Biochemist: How does the starting minibinder sit on its target, a GCN5-related N-acetyltransferase from Alphaproteobacteria?

Target: MRQFRADDADEMHKCFADPETMRFWNQPVYTKRVETERSVRNFIDCTPSYYRFWAVADEADDRCLGLVNYHDGHIRSRRASIGYMINPARHRQGLAAEAVTAMLDFCFAELGLHRIQAFIHPDNSASIGLVEKLGFSREGVLRDNLRVGDVWRDDLLYALLSREWRN

Starting design: GKLLKKDVDDDIKTIEKTLKDRVDKIDEKVLQETLKKAREILEAGDLDLFAIPFEQDPLKYKLVVEIKDGKAIANIPPGASG

This is the structural model for those sequences.
Amino acid sequence: MRQFRADDADEMHKCFADPETMRFWNQPVYTKRVETERSVRNFIDCTPSYYRFWAVADEADDRCLGLVNYHDGHIRSRRASIGYMINPARHRQGLAAEAVTAMLDFCFAELGLHRIQAFIHPDNSASIGLVEKLGFSREGVLRDNLRVGDVWRDDLLYALLSREWRN
Amino acid sequence: GKLLKKDVDDDIKTIEKTLKDRVDKIDEKVLQETLKKAREILEAGDLDLFAIPFEQDPLKYKLVVEIKDGKAIANIPPGASG
């Protein structure tokens, strides 16, 4: 994973404009490229004590294939939440797990976090499979935790503690 | 401390620029309400990192402000999901 740059907007727009990719995202599908450009600006200009985004790039040509992030950082509790958007149709199998693993390494080793959380749509079986494979534990169901448009949605709460990660 | 004293007015100008630069055509009422909340927190002086939610239908945002070296650094995290 690498830092975002402005010209990643071309590839990121293919993600943000795709209804299938955005199905479980917390914002509506983008209809204009300028919306993607603004988001990429916000990926670049960040507050690392609270959030940071990385581009997931193709090893061969450095093309942006998606993103990983932590957000909602809480300094005193040494806690943050994570997110990701990596379309398996656009990249090799296993890339999502590699990218999230690298981010978890950063979060635990560099940021010194104690607890990492993920809020996952109950129907997002790919995301559920990913975090379970990485060793996250399901802690509960948060009913009607998010409103997207006029639709309420549940979130599954998964968490991983620093003592549970890689020795 | 030995850093410059915080100037709340300068920090508010920084925050205003961030909001106008990062939110498409920010509504003036939303802008002023968000700036008012930020000013109250900065004047209290108890926090060096805070977030202020604001909405511009249909989108929900957070203004994140960190005080670093006596100056406000403002950002708006994008949407995120696991």
């Amino acid at each position: 994973m690498r830092q975002f740059r402005a010209d990643d907007a071309d590839e990121m727009h293919k993600c943000f404009a795709d209804p299938e990719t955005m199905r479980f995202w917390n914002q509506p599908v983008y209809t204009k490229r300028v919306e993607t450009e603004r988001s990429v600006r916000n990926f670049i200009d960040c507050t690392p004590s609270y959030y940071r985004f990385w581009a997931v790039a193709d090893e061969a040509d450095d093309r942006c294939l998606g993103l990983v992030n932590y957000h909602d950082g809480h300094i005193r509790s040494r806690r943050a939440s994570i997110g990701y958007m990596i379309n398996p149709a656009r990249h090799r199998q296993g890339l999502a797990a590699e990218a999230v693993t690298a981010m978890l390494d950063f979060c635990f080793a560099e940021l010194g976090l104690h607890r990492i959380q993920a809020f996952i749509h109950p129907d997002n079986s790919a995301s559920i499979g990913l975090v379970e494979k990485l060793g996250f534990s399901r802690e509960g169901v948060l009913r009607d935790n998010l409103r997207v448009g006029d639709v309420w949605r549940d979130d599954l709460l998964y968490a991983l503690l620093s003592r549970e990660w890689r020795n | 401390g030995k850093l410059l004293k915080k100037d709340v007015d300068d920090d508010i100008k920084t925050i205003e620029k961030t909001l106008k630069d990062r939110v498409d055509k920010i509504d003036e009422k939303v802008l002023q309400e968000t700036l008012k909340k930020a000013r109250e927190i900065l004047e209290a002086g108890d926090l060096d990192l805070f977030a202020i939610p604001f909405e511009q239908d249909p989108l929900k945002y957070k203004l994140v402000v960190e005080i670093k070296d006596g100056k406000a650094i403002a950002n708006i995290p994008p949407g995120a999901s696991g």

Structural biologist: The structures are modeled, so every effect on binding is a prediction. The binder's strands cover target Thr47, Tyr50 and Tyr51, while binder Pro78 nestles against target Phe43 and Phe53. Binder Arg22 and Asp24 form salt bridges with target Asp45 and Arg38, respectively, and the tail reaches target Trp25.

Biochemist: With that as the template, what does Asp21Ser + Leu59His do?

Structural biologist: It ranks about the same, so the template stays. Either residue at binder position 21 only grazes target Arg41, and position 59 trades a faint contact with target Pro28 for one with Gln27.

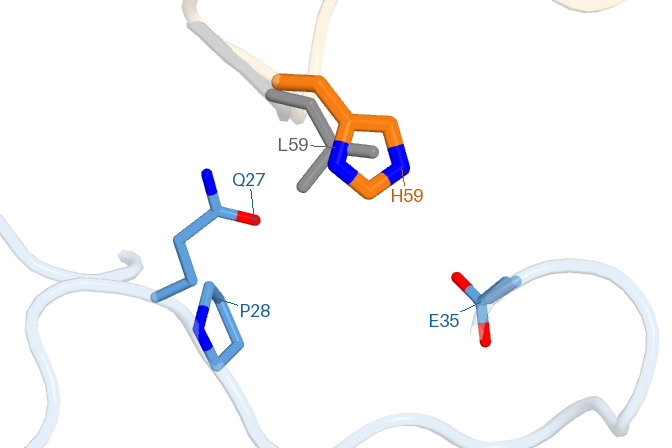
Leu59His near target Gln27, Pro28 and Glu35, with the old side chain gray, the new orange and target residues blue. Each close-up shows one of several predicted models, with close polar atoms joined by dashes; the discussion ignores those that don't recur across predictions.

Biochemist: And Ile76Val + Gly82Ser?

Structural biologist: It ranks level and is not kept. Val76 gains a backbone hydrogen bond to target Asn42, and Ser82 reaches target Ile82 and Tyr84, without a net predicted benefit.

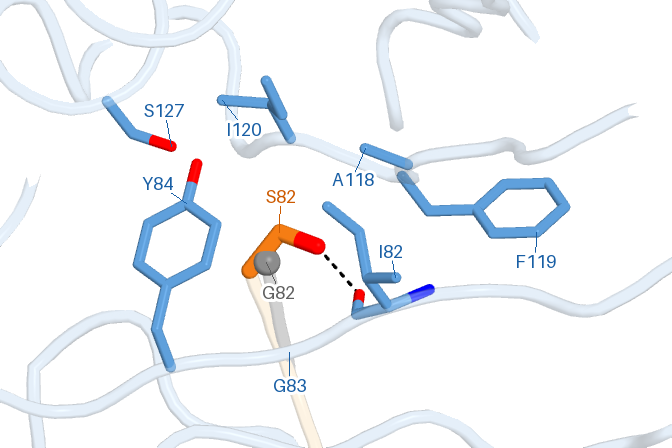
Gly82Ser with target Ile82, Tyr84 and Ser127.

Biochemist: What about Ser81Val?

Structural biologist: It ranks better and becomes the template. Serine contacts target Phe24, Trp25 and Tyr84; valine instead rests on target His71, with backbone hydrogen bonds to Asn26 and Asn69. The gain may reflect a repositioned tail.

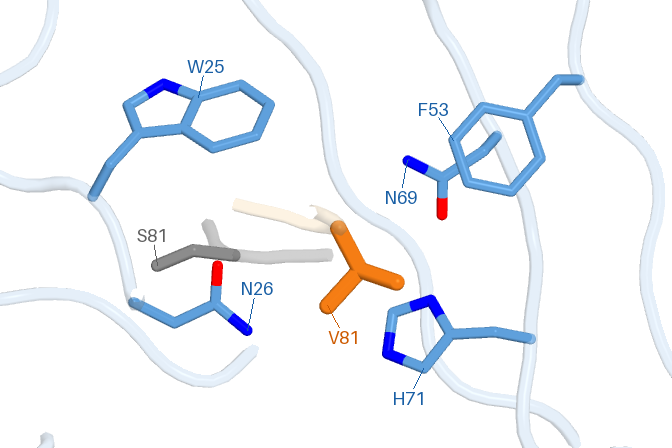
Ser81Val near target Asn26, Asn69 and His71, with the old binder overlaid on the new pose.

Biochemist: And Leu59His alone?

Structural biologist: It is expected to make little difference, so leucine stays. Neither residue holds a lasting contact with the target here.

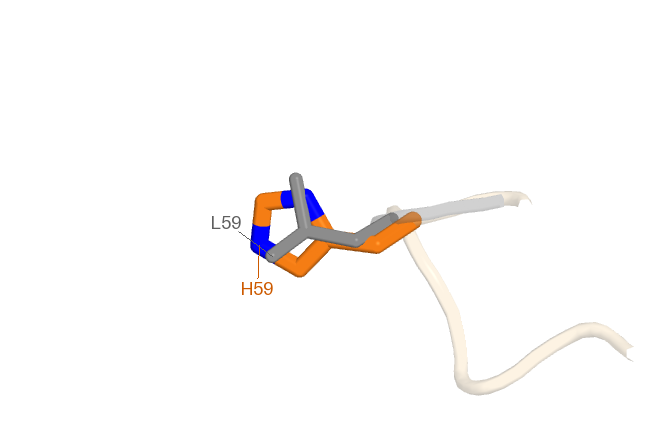
Leu59His, with no target residue near enough to draw.

Biochemist: How does Asp21Ser + Asp24Val fare?

Structural biologist: This mutant is inferior by the score and is dropped. Val24 replaces the salt bridge to target Arg38 with packing against Val34 and Arg38, while Ser21 gains a backbone hydrogen bond to that arginine. Perhaps these don't repay the lost charge attraction in this setting.

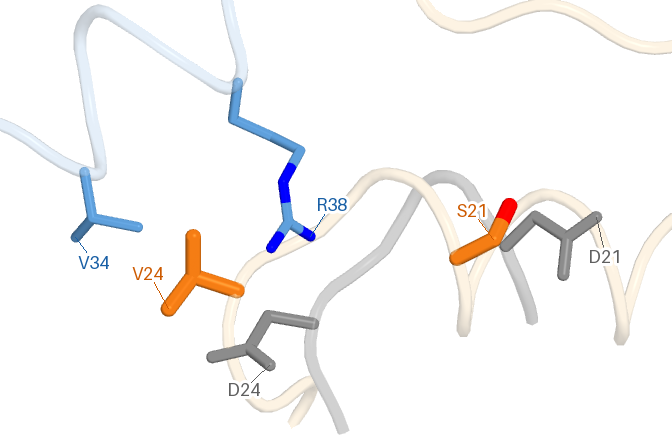
Asp21Ser + Asp24Val with target Val34 and Arg38.

Biochemist: And Asp24Val + Pro77Leu?

Structural biologist: It is a better predicted binder, and both changes join Val81 in the template. Val24 makes the same trade as before. Leu77 keeps proline's contacts with target Tyr50 and Tyr51 and extends to Phe53 and His71. A longer hydrophobic side chain plausibly suits this aromatic patch, though neither change appears alone.

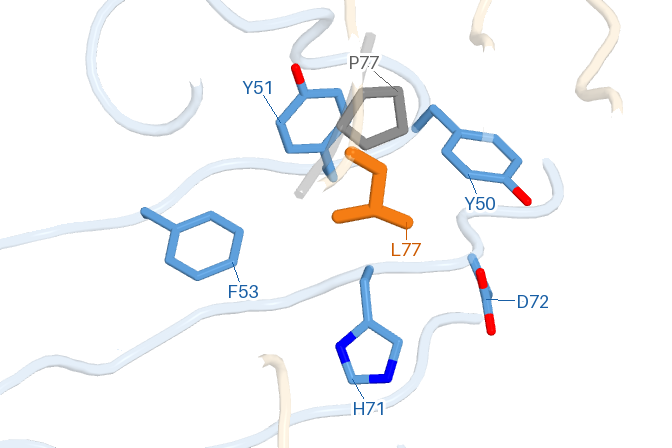
Pro77Leu with target Tyr50, Tyr51, Phe53 and His71.

Biochemist: What does Glu66Asp do?

Structural biologist: The rank is essentially unchanged, and glutamate stays. The shorter aspartate still touches target Thr47 but loses the hydrogen bond to Ser49, suggesting that bond matters little.

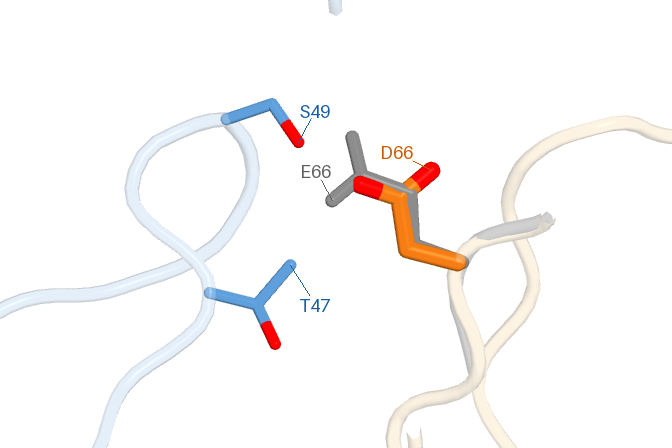
Glu66Asp with target Thr47 and Ser49.

Biochemist: And Pro78Lys?

Structural biologist: It ranks far worse, so proline stays. Proline fits against target Ser39, Asn42, Phe43 and Phe53, whereas lysine leaves them for Tyr30. A flexible, charged chain probably cannot replace a compact, rigid ring in this partly aromatic pocket.

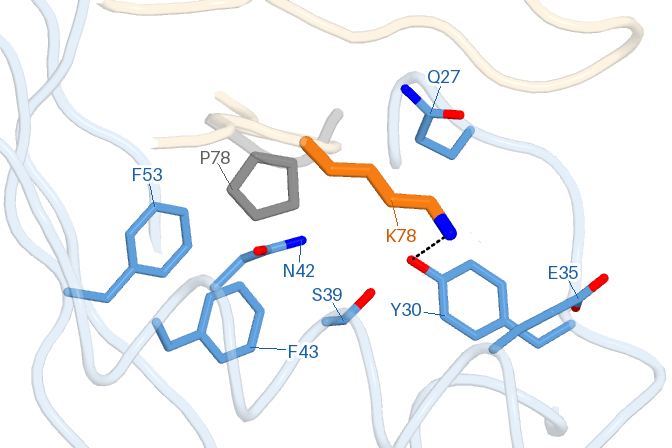
Pro78Lys with target Tyr30, Asn42, Phe43 and Phe53.

Biochemist: What about Leu49Phe + Val64Ile?

Structural biologist: The pair is expected to hurt and is set aside. Leucine touches target Ser49, Tyr50 and Ile75, but phenylalanine retains only Tyr50. Ile64 keeps valine's partners. The flat ring may fit less well, though the two effects aren't separated.

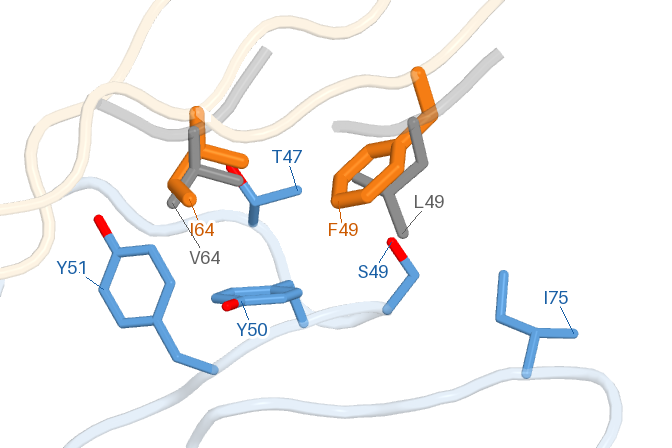
Leu49Phe + Val64Ile with target Thr47, Ser49, Tyr50, Tyr51 and Ile75.

Biochemist: And Leu49Tyr + Val81His?

Structural biologist: This is a far poorer predicted binder, and neither change is kept. Tyr49 loses leucine's contact with target Ser49. His81 leaves target Phe53, Asn69 and His71 for a site including Trp25, Phe119 and Asp155. Its new contacts are extensive, so contacts alone don't explain the drop.

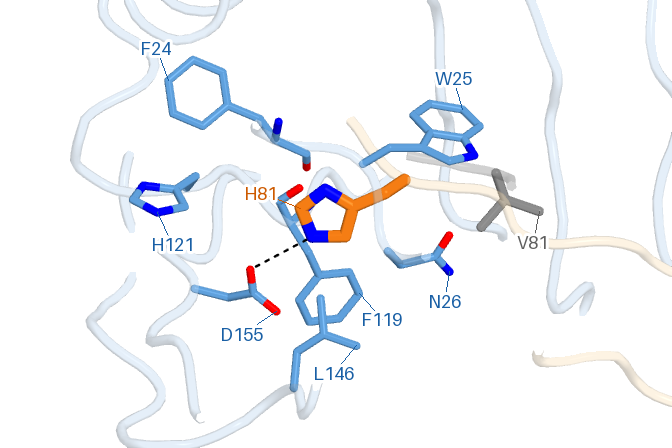
Val81His near target Trp25, Phe119 and Asp155, with the old binder overlaid on the new pose.

Biochemist: How does Asn75Tyr fare?

Structural biologist: It is far inferior by the score, so asparagine stays. Its amide hydrogen-bonds to target Thr47 and the backbone of Cys46. Tyrosine lies against both but makes neither bond, suggesting that bulk is no substitute for a close polar fit.

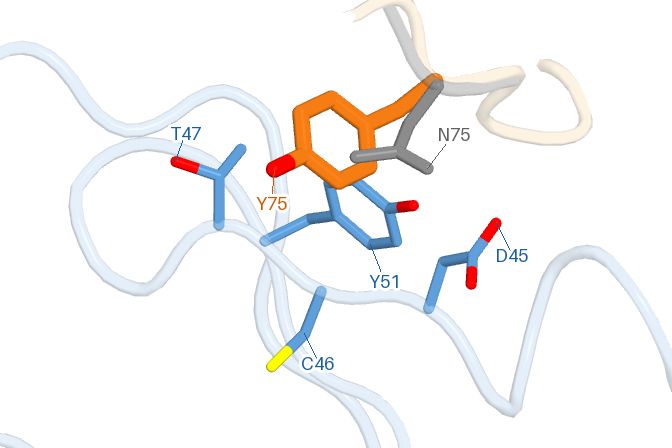
Asn75Tyr with target Asp45, Cys46, Thr47 and Tyr51.

Biochemist: And Pro58Gly + Val81Ser?

Structural biologist: It is superior by the score and becomes the template. Gly58 largely releases target Pro28, which binder Leu59 takes up. Ser81 hydrogen-bonds to target Asn26, while binder Ala80 inherits valine's contacts with target Asn69 and His71. Glycine may let its loop relax, but the credit can't be divided. Since valine alone ranks above serine earlier, any preference for serine would depend on context.

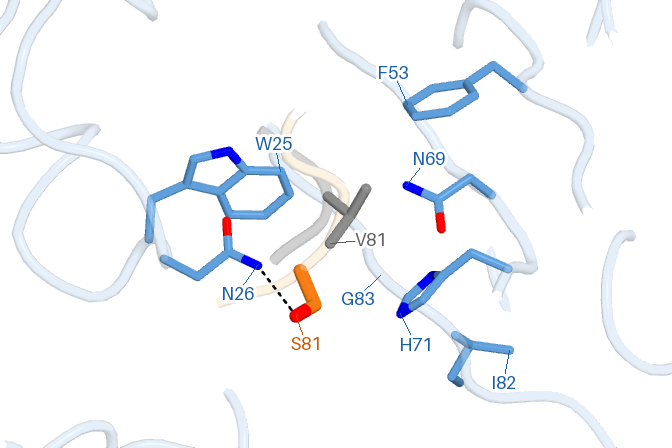
Val81Ser with target Asn26, Phe53, Asn69 and His71.

Biochemist: What about Lys60Tyr + Asn75Trp?

Structural biologist: It ranks worse, and the template holds. Tyr60 keeps hydrogen bonds to target Gln27 and Arg147 and adds packing that includes Pro28 and Val148. Trp75 still bonds to target Cys46 but no longer to Thr47. Its bulk may outweigh anything the tyrosine adds.

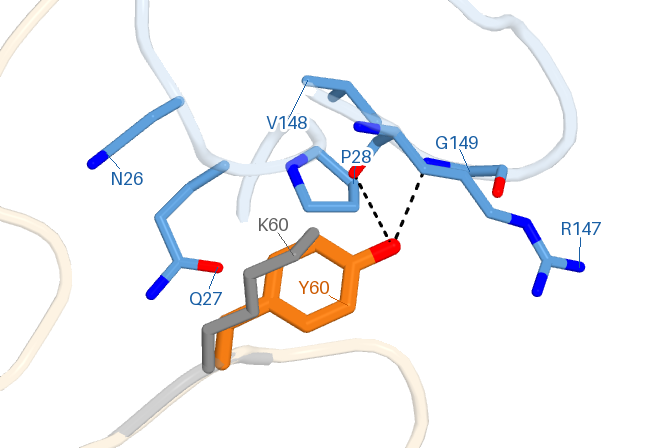
Lys60Tyr with target Gln27, Pro28, Arg147, Val148 and Gly149.

Biochemist: And Arg22Gln + Asn75His?

Structural biologist: This mutant is expected to hurt greatly and is discarded. Glutamine loses arginine's packing against target Arg41 and its hydrogen bonds to Asn42 and Asp45. His75 preserves both of asparagine's hydrogen bonds, so the missing arginine is a plausible cause, although the histidine ring could also disturb its neighbors.

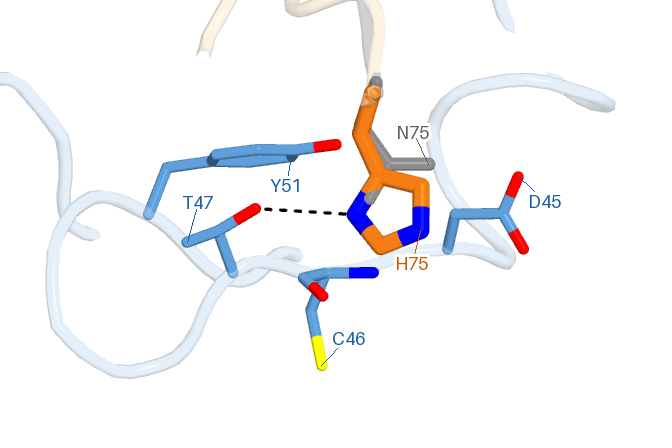
Asn75His with target Asp45, Cys46, Thr47 and Tyr51.

Biochemist: What does Leu77Phe + Ser81Asp do?

Structural biologist: It gives a poorer predicted binder and is not kept. Phe77 loses leucine's contact with target Tyr50. Asp81 gives up the bonds to target Asn26 and sits near target Asp72, where like charges probably repel. Either change could be responsible.

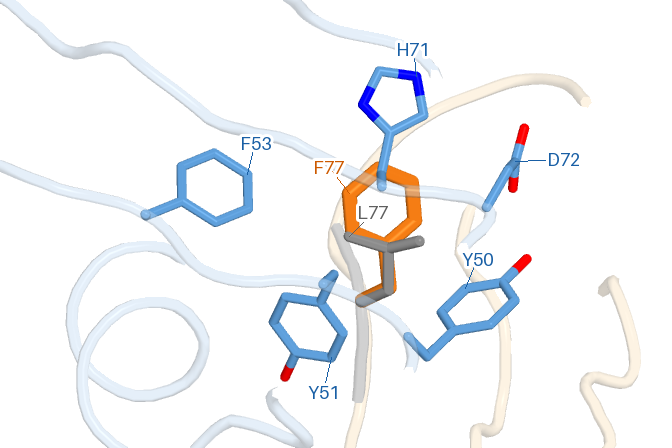
Leu77Phe with target Tyr50, Tyr51, Phe53 and His71.

Biochemist: Which design ranks best overall?

Structural biologist: The one carrying Asp24Val + Pro58Gly + Pro77Leu, with position 81 back at serine. It ranks far better than the start, and its interface is predicted with confidence.

Final design: GKLLKKDVDDDIKTIEKTLKDRVVKIDEKVLQETLKKAREILEAGDLDLFAIPFEQDGLKYKLVVEIKDGKAIANILPGASG

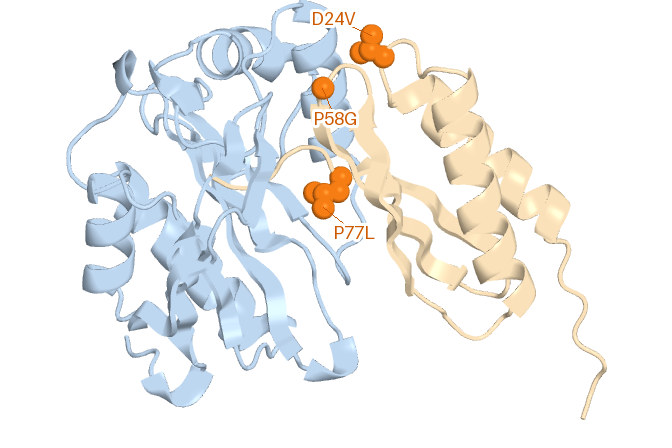
The final complex, with the target pale blue, the binder pale orange and side chains that differ from the start as orange spheres.

Biochemist: So what does this target want from a binder?

Structural biologist: The predictions favor nonaromatic hydrophobic side chains against its aromatic surface: binder Leu49 and Val64 on target Tyr50, Leu77 across target Tyr50, Tyr51, Phe53 and His71, and Pro78 against target Phe43 and Phe53. Around these, they favor a small amide at binder position 75 for target Cys46 and Thr47, and arginine at 22 for target Asn42 and Asp45. Binder position 81 suits a small, uncharged residue, while 66 accepts either acid. Binder Val24 and Gly58, like Leu77, have support only in combination.

They disfavor lysine at binder position 78 and tyrosine at 75 most clearly. Paired changes also argue, less directly, against aromatic rings at 49, 75, 77 and 81, glutamine at 22, and a negative charge on the tail beside target Asp72.